Building a nanobody surface against a bacterial response regulator, one edit at a time

Target, a response regulator from Dyadobacter alkalitolerans: MFIKTLLKMHILIAEDDQDDQEIIKLALDRLDVNISLKMVENGQQALDYLSLLADDQLPCMAILDMNMPVMNGLQTLELMNAQQRCKQIPKVIFSTSDSADYKAKSLDHGAVDYVVKPLSLKEFVVCLDKMIDYCRGK
Starting binder, a nanobody: QVQLQESGGGLVQAGGSLRLSCAVSGITFSSSSMYWYRQAPGKQRELVAIITDDGNTQYADSAKGRFTISRDNTKNTVYLQMDNLKPEDTAVYYCNAYLSDSSYWGQGTQVTVSS

Computed backbone of the complex, before any changes:
């Protein structure tokens, strides 16, 4: 039987709002999952971070806020999909807007999901639990 | 009124070079992030290169090593130097400015690379 060493998994999160960063951290603590976080504040920082990683160190998924300074979520999605090493990373757009147009653009440009940010910690826990299924191989 | 005007497109032989320019007015250019996109016939528009307001750059894999994005804030102009052009680079190239959560587009300039 082949036994693989358990690799450390992590999620890349691009979120410029400090309150949302804190809510996301609290929600993942409540889920008690063995997945670490890398938090960045915009799409440029996300791409800079990814450029420092070897291919086997890439995050198991990325969660991208739609509205960020410098490089927004859609622009970040587009650039990641234009780079072969990042194309296979599942990317979820996480937005305060339920705009059908933003959802359609995000999915058309290769996001695996578009999720509207909920208002409460309880709802964030449920929402994040579903999103991290992409790290669980789903 | 915000205006982005691309120029420098044209017909070029494979292996050749072109320099695209995009002149920008109506926004604070020095605070904007600037982007080049392209769209080939029958394909989705794709991001080619980015230069931030502080000069950091990122490239699509198709552009790395051949294309160079740059900016001149004294002329409110972003450039795309395209070297070693290939027929696959044939597309309409679009300039885009991002500032204060708003995105602004130019009309595009045609680049055609013949074999």
């Amino acid at each position: 039987m082949f036994i693989k060493t358990l690799l450390k998994m992590h999620i890349l999160i691009a979120e410029d709002d400090q309150d949302d960063q804190e809510i996301i951290k609290l929600a993942l603590d409540r889920l008690d999952v063995n997945i670490s976080l890398k938090m960045v504040e915009n799409g440029q920082q996300a791409l800079d971070y990814l450029s420092l990683l070897a291919d086997d160190q890439l995050p198991c998924m990325a969660i991208l806020d739609m509205n960020m300074p410098v490089m927004n979520g859609l622009q970040t999605l587009e650039l990641m999909n234009a780079q072969q090493r990042c194309k296979q990373i599942p990317k979820v757009i996480f937005s305060t807007s339920d705009s059908a147009d933003y959802k359609a653009k995000s999915l058309d440009h290769g996001a695996v999901d578009y999720v509207v940010k909920p208002l409460s910690l309880k709802e964030f826990v449920v929402c994040l639990d579903k999103m991290i299924d992409y790290c669980r191989g789903k | 009124q915000v205006q982005l005007q691309e120029s420098g497109g044209g017909l070029v032989q494979a292996g050749g070079s072109l320099r695209l320019s995009c002149a920008v007015s109506g926004i604070t250019f020095s605070s904007s992030s600037m982007y080049w996109y392209r769209q080939a016939p029958g394909k989705q528009r794709e991001l080619v290169a980015i230069i931030t307001d502080d000069g950091n750059t990122q490239y699509a894999d198709s552009a790395k090593g051949r294309f160079t994005i740059s900016r001149d804030n004294t002329k409110n102009t972003v450039y795309l130097q395209m070297d070693n052009l290939k027929p696959e680079d044939t597309a309409v190239y679009y300039c885009n400015a991002y500032l204060s959560d708003s995105s602004y587009w130019g009309q595009g300039t045609q680049v055609t690379v013949s074999s």

Response regulators are bacterial signalling proteins, typically switched by phosphorylation of an aspartate. Residues are numbered sequentially along each chain as shown, not by an antibody scheme. All structures and binding changes here are computed by a model; none has been measured.

In the starting model, the nanobody sits on a mixed surface of the target. Helical residues Gln44, Leu47, Asp48, Gln75, Glu78 and Leu79 offer greasy patches between polar and acidic groups, and a loop from Met68 to Asn72 adds exposed backbone and the side chains of Val70 and Met71. The binder reaches this surface with all three CDRs and part of its framework. Tyr37 hydrogen-bonds to the target's Glu78, the binder's Leu47 packs against Glu78 and Leu79, and Asp61 holds the stretch from Ala82 to Gln84. Each mutant below is built on the best design so far, which at first is the starting binder.

The first mutant carries S33R, N96G and Y98N. In the binder, Ser33 hydrogen-bonds to the backbone of the target's Val70, Asn96 lightly touches Gln75, and Tyr98 hydrogen-bonds to the backbone of Met68 while packing against Val70, Asn72 and Gln75. Provided S33R+N96G+Y98N is present, the binder's hold on the target is predicted to loosen greatly. The model settles on no reliable placement, so no new contacts can be read. Asparagine lacks tyrosine's broad ring, which may matter, but the edits came together and none can be blamed alone. The starting binder remains the best design so far.

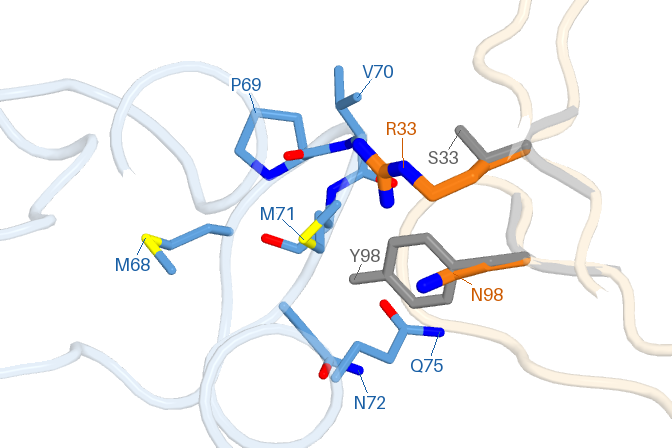
S33R and Y98N laid onto the earlier design's pose, with the old side chains in gray, the new ones in orange and target residues including Met68, Val70 and Gln75 in blue. These views use one predicted model apiece and draw its polar contacts as dashes; only those that persist from model to model count as bonds in the text.

The next mutant has a single edit, I50Y. Ile50, in CDR2, packs against the target's Met71. Predicted binding to the target under I50Y is severely impaired, and again the model gives no dependable pose. Tyrosine is larger and more polar than isoleucine, so it is probably a poor fit for this spot. The best design so far is unchanged.

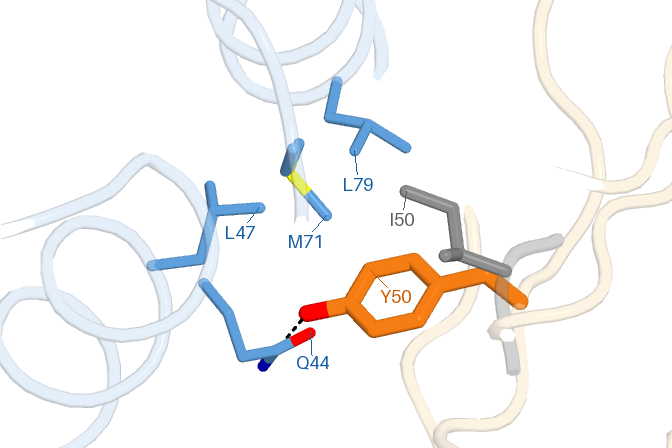
I50Y, drawn with the target's Gln44, Leu47, Met71 and Leu79.

Another mutant combines D53N, Y98F and D101F. Asp53 has no lasting contact with the target, Tyr98 bonds to the Met68 backbone and packs as before, and Asp101 only grazes Met68. The D53N+Y98F+D101F variant binds the target much worse, probably, and its interface cannot be modelled with confidence. Phenylalanine keeps the ring at position 98 but has no hydroxyl, so loss of the hydrogen bond to Met68 is a plausible contributor. The other edits may share the blame, and the best design so far stands.

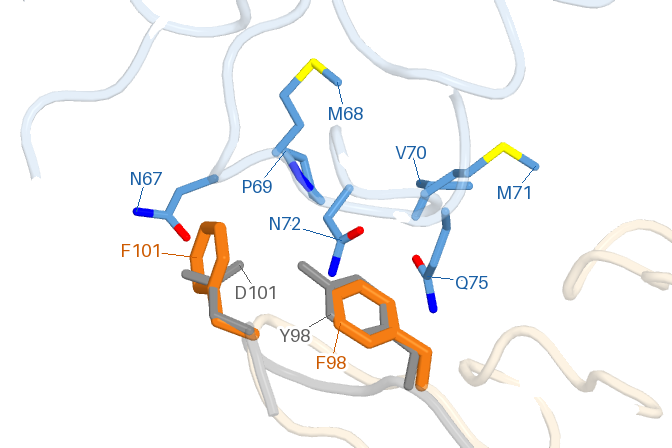
Y98F and D101F, drawn with target residues including Met68, Val70, Asn72 and Gln75.

D53N appears again in the following mutant, now with Q58E and D101G. Gln58 packs against the target's Leu47 and Leu79 and hydrogen-bonds to Asp48; Asp53 and Asp101 contribute little visible contact. The sequence containing D53N+Q58E+D101G is predicted to bind the target far more loosely, with no trustworthy arrangement at the interface. Glutamate would bring a negative charge towards the acidic Asp48, a likely penalty, though the edits are not separated. Nothing is carried forward.

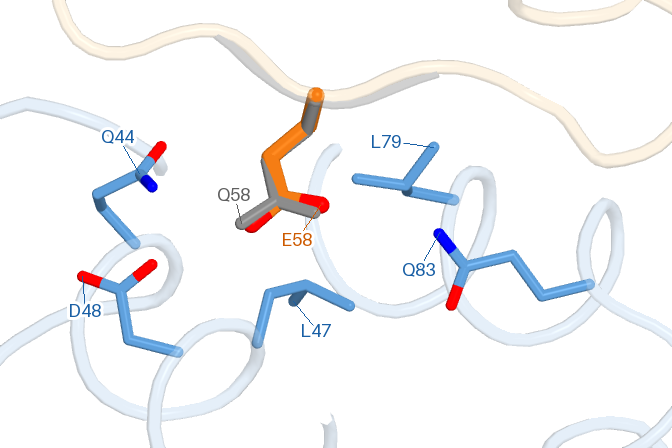
Q58E laid onto the earlier design's pose, drawn with the target's Gln44, Leu47, Asp48, Leu79 and Gln83.

I50L and N96F make up the next mutant. Ile50 rests on the target's Met71, and Asn96 makes slight contact with Gln75. With I50L+N96F, the predicted association of this binder with the target seems to deteriorate sharply, and the model cannot place the new side chains reliably. Leucine is as greasy as isoleucine and similar in size, so polarity does not explain the result. Phenylalanine at 96 is a much larger change, but the pair cannot be untangled. The best design so far is still the starting binder.

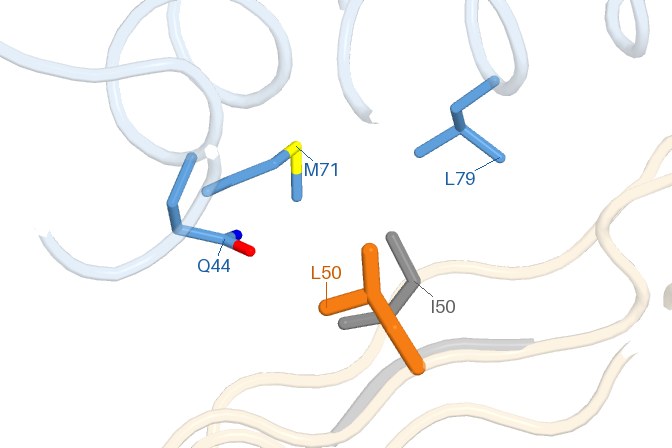
I50L laid onto the earlier design's pose, drawn with the target's Gln44, Met71 and Leu79.

Q58G is tested alone. It replaces the glutamine that packs against the target's Leu47 and Leu79 and bonds to Asp48. Bearing the Q58G substitution, the binder is predicted to bind the target far less strongly, and no pose can be relied on. Glycine has no side chain with which to fill that space or make that hydrogen bond, which probably accounts for the loss. The best design so far keeps Gln58.

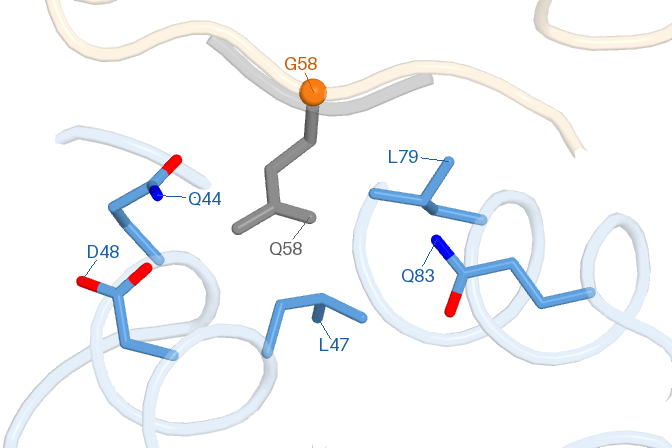
Q58G laid onto the earlier design's pose, drawn with the target's Gln44, Leu47, Asp48, Leu79 and Gln83.

Y59Q and Y98H come next as a pair. Tyr59 hydrogen-bonds to the target's Gln83 through its own backbone, while Tyr98 uses its side chain on the Met68 backbone, Val70, Asn72 and Gln75. Provided Y59Q+Y98H is present, the binder's hold on the target is expected to loosen greatly, with no confident model of the contacts. Histidine is aromatic but smaller and more polar than tyrosine, so it may cover this surface less well; Y59Q could also contribute. The best design so far does not change.

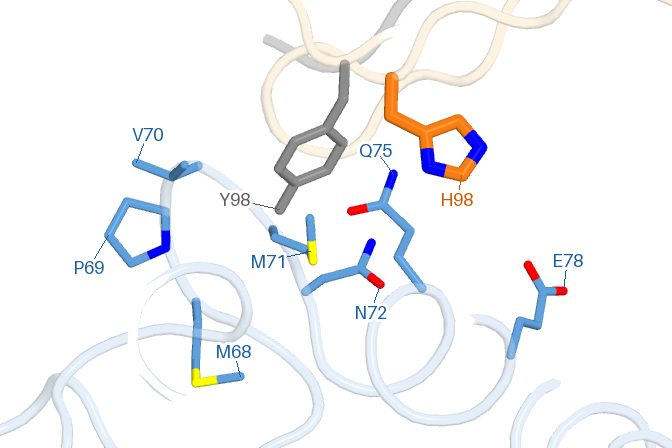
Y98H, drawn with target residues including Met68, Val70, Asn72 and Gln75.

The next mutant joins S33W, Y35E and Y98S. Ser33 bonds to the backbone of the target's Val70; Tyr35 does the same and also bonds to and packs against Gln75; Tyr98 makes the contacts already described. Predicted binding to the target under S33W+Y35E+Y98S is severely impaired, and the interface is left unresolved. Serine is far too small to replace tyrosine's ring, a likely part of the problem, but this mutant cannot apportion the loss. The best design so far is retained.

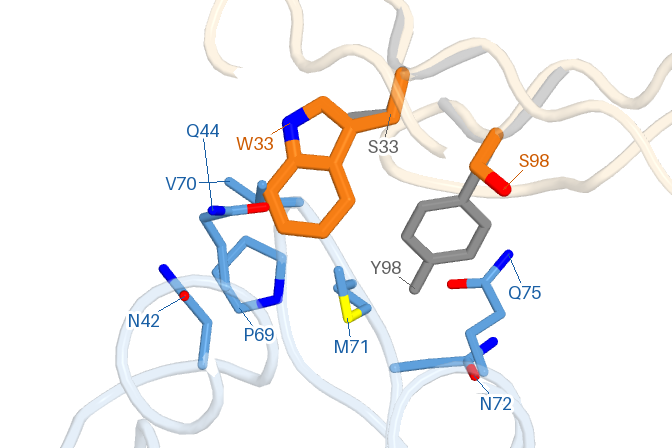
S33W and Y98S laid onto the earlier design's pose, drawn with target residues including Val70, Asn72 and Gln75.

Y98S is then tried by itself, removing the tyrosine that bonds to the Met68 backbone and packs against Val70, Asn72 and Gln75. The Y98S variant binds the target much worse, probably, again without a reliable pose. With no other edit present, the loss belongs to this position, and the missing aromatic bulk is the likely cause. Tyr98 stays in the best design so far.

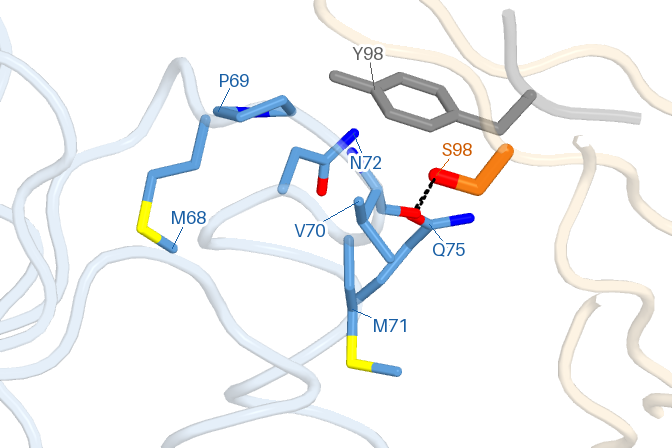
Y98S, drawn with target residues including Met68, Val70, Asn72 and Gln75.

Position 50 returns with I50M, alone. The isoleucine there packs against the target's Met71. The sequence containing I50M is predicted to bind the target far more tightly. Met50 packs against the same Met71, so the listed contacts do not explain so large a gain; methionine's longer, more flexible side chain may simply settle better. The best design so far is now the starting binder with Met50.

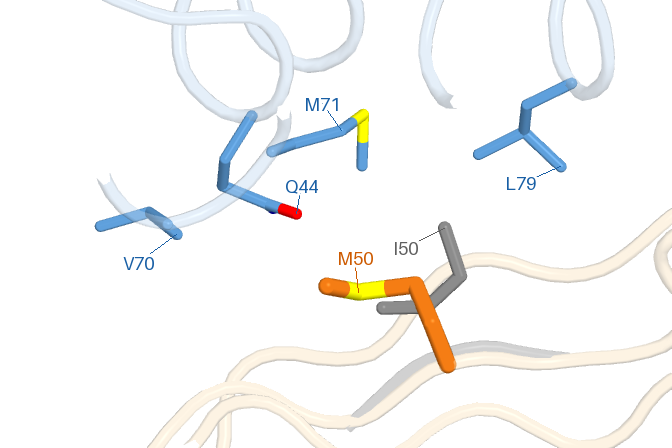
I50M, drawn with the target's Gln44, Val70, Met71 and Leu79.

On that background, a mutant adds Q58Y and D101E. Gln58 packs against the target's Leu47 and Leu79 and bonds to Asp48, and Asp101 lightly meets Met68. With Q58Y+D101E, the predicted association of this binder with the target seems to deteriorate sharply. Yet Tyr58 keeps the bond to Asp48 and packs against Gln44, Leu47, Asp48 and Leu79, while Glu101 lies near the target's Asp16, which has the same charge. The contacts do not account for so large a drop. The Met50 design remains the best so far.

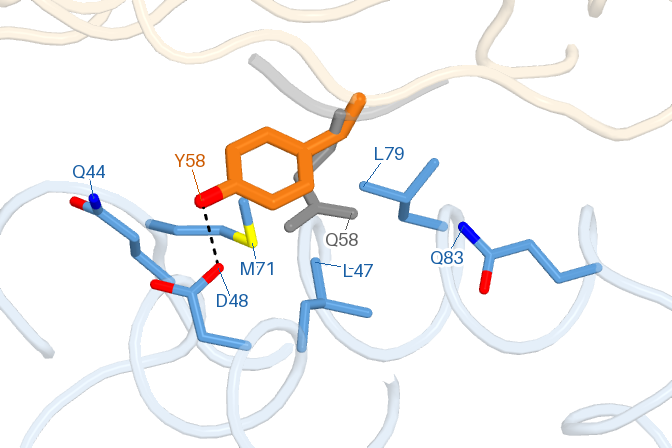
Q58Y, drawn with target residues including Gln44, Leu47, Asp48 and Leu79.

S33V and Y98L are made together. Ser33 bonds to the backbone of the target's Val70; Tyr98 bonds to the Met68 backbone and, in this design, packs against Pro69, Val70 and Asn72. Bearing the S33V+Y98L substitutions, the binder is predicted to bind the target far less strongly, and the model finds no firm placement. Neither valine nor leucine has a side chain able to hydrogen-bond, so losing those polar links is a likely factor. Both edits are dropped.

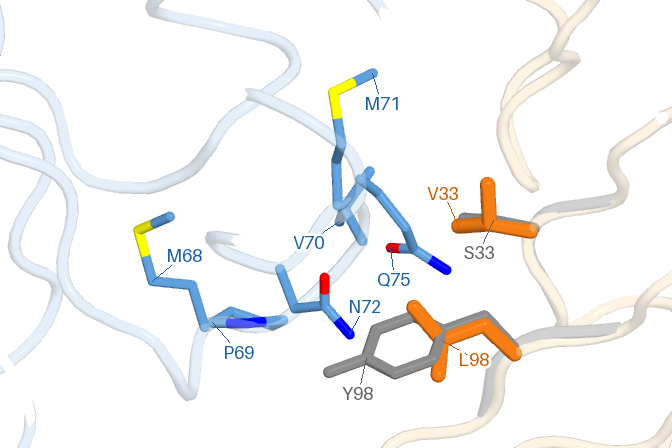
S33V and Y98L laid onto the earlier design's pose, drawn with target residues including Met68, Pro69, Val70 and Asn72.

Q58Y and D101E reappear, this time with Y35L. Tyr35 bonds to the Val70 backbone and to Gln75, against which it also packs; Gln58 and Asp101 contact the target as before. Provided Y35L+Q58Y+D101E is present, the binder's hold on the target is predicted to tighten clearly. Leu35 keeps only the packing against Gln75. Tyr58 bonds to Gln44 and Asp48 and packs against both, along with Leu47, Met71 and Leu79. The binder's Thr52 and Asp54 also gain bonds to Gln44, and the backbone of its Arg45 bonds to His109, while Tyr98 loses its packing against Pro69. Glu101 is still close to Asp16, so that clash of charge is not decisive. Since Y35L is the only difference from the earlier pair, it makes the difference in this company, perhaps because the smaller leucine lets the neighbouring contacts settle. The best design so far now has Leu35, Met50, Tyr58 and Glu101.

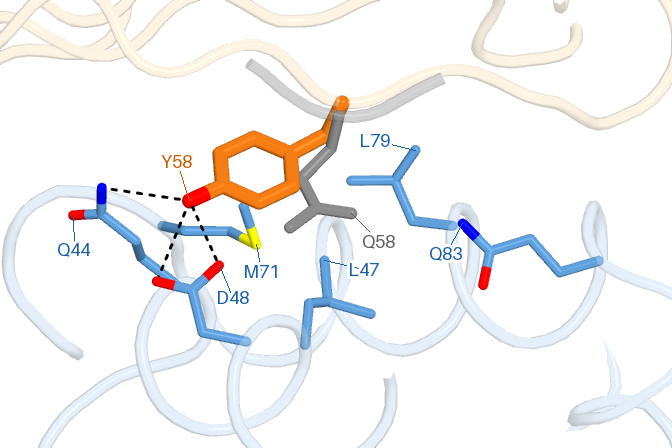
Q58Y in the mutant that also carries Y35L and D101E, drawn with target residues including Gln44, Leu47, Asp48 and Met71.

N96Y is a single edit to the asparagine that lightly touches the target's Gln75. Predicted binding to the target under N96Y is plainly impaired. Tyr96 gains a hydrogen bond to Gln75, but the binder's Leu47 no longer packs against Gln75, and Thr52 loses its bond to Gln44. The bulkier residue probably costs more nearby than it earns. Asn96 stays in the best design so far.

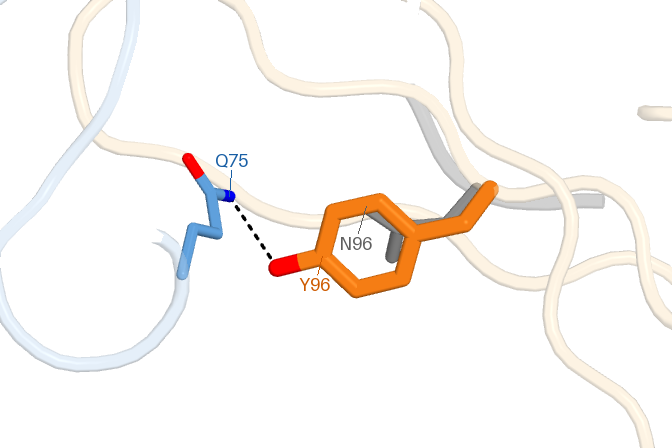
N96Y, drawn with the target's Gln75.

M50I and S103D are paired next. Met50 packs against the target's Met71, and Ser103 makes slight contact with Gln75. The M50I+S103D variant binds the target clearly better, probably. Ile50 still packs against Met71, Asp103 has no lasting contact, and the binder's Leu47 gives up its packing against Gln75. The contacts do not explain the gain, and the edits are not separated. Both are carried forward.

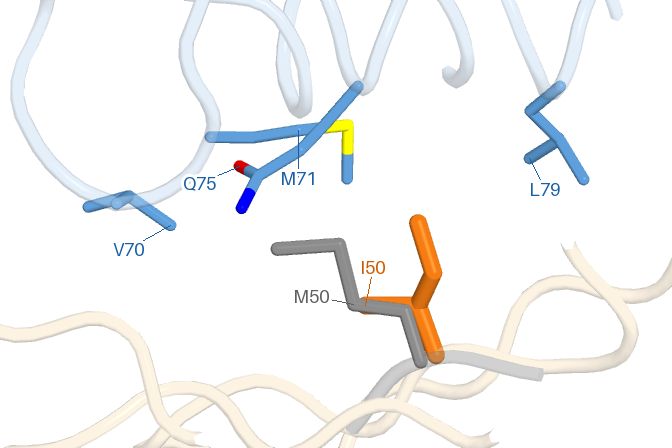
M50I, drawn with the target's Val70, Met71, Gln75 and Leu79.

This mutant is the best design overall. It differs from the starting binder by Y35L+Q58Y+D101E+S103D, with position 50 back at isoleucine. Its interface is modelled with confidence, and its binding is predicted to be far stronger than the start's.

Best design: QVQLQESGGGLVQAGGSLRLSCAVSGITFSSSSMLWYRQAPGKQRELVAIITDDGNTYYADSAKGRFTISRDNTKNTVYLQMDNLKPEDTAVYYCNAYLSESDYWGQGTQVTVSS

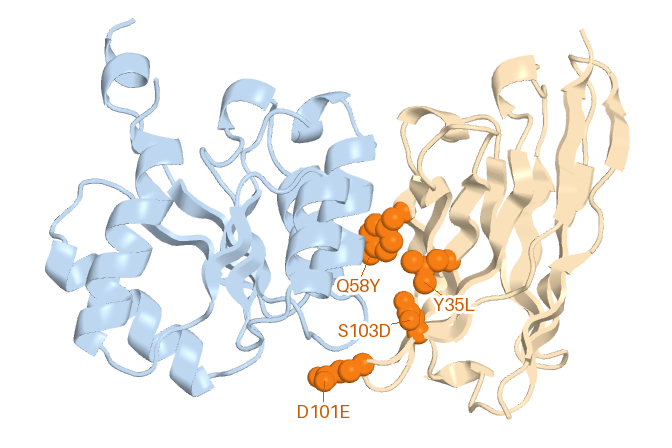
The whole final complex, with the target in pale blue, the binder in pale orange and the side chains that differ from the start as orange spheres.

What does this target want from a binder? At position 98, the predictions favor tyrosine, whose ring and hydroxyl serve the Met68 to Asn72 loop and Gln75. Serine alone is predicted to be very costly, and asparagine, phenylalanine, histidine and leucine all appear only in failing combinations. Position 58 needs a side chain that can both pack against Leu47 and Leu79 and bond to Asp48. Glycine alone fails, glutamate fails in company, and tyrosine does well only once Leu35 is beside it.

Position 50 favors a greasy side chain without a ring, set against Met71. Methionine wins in the original setting, while isoleucine serves in the final one, so the choice depends on its surroundings. Tyrosine there is predicted to be too much. At position 33, small, polar serine is the safe choice, though its replacements were only tried alongside changes at 98. At position 96, asparagine is favored over tyrosine, even though tyrosine gains a bond: a new contact is no bargain if it disturbs its neighbours.

Some lessons stay open. Glu101 sits near Asp16 in the best design, so it is tolerated there rather than shown to help, and the value of Asp103 is unresolved. In general, the predictions favor keeping the tyrosine at 98, building an aromatic, hydrogen-bonding contact at 58 with leucine at 35, and being wary of added negative charge near Asp48 or of bulk where the fit is already close.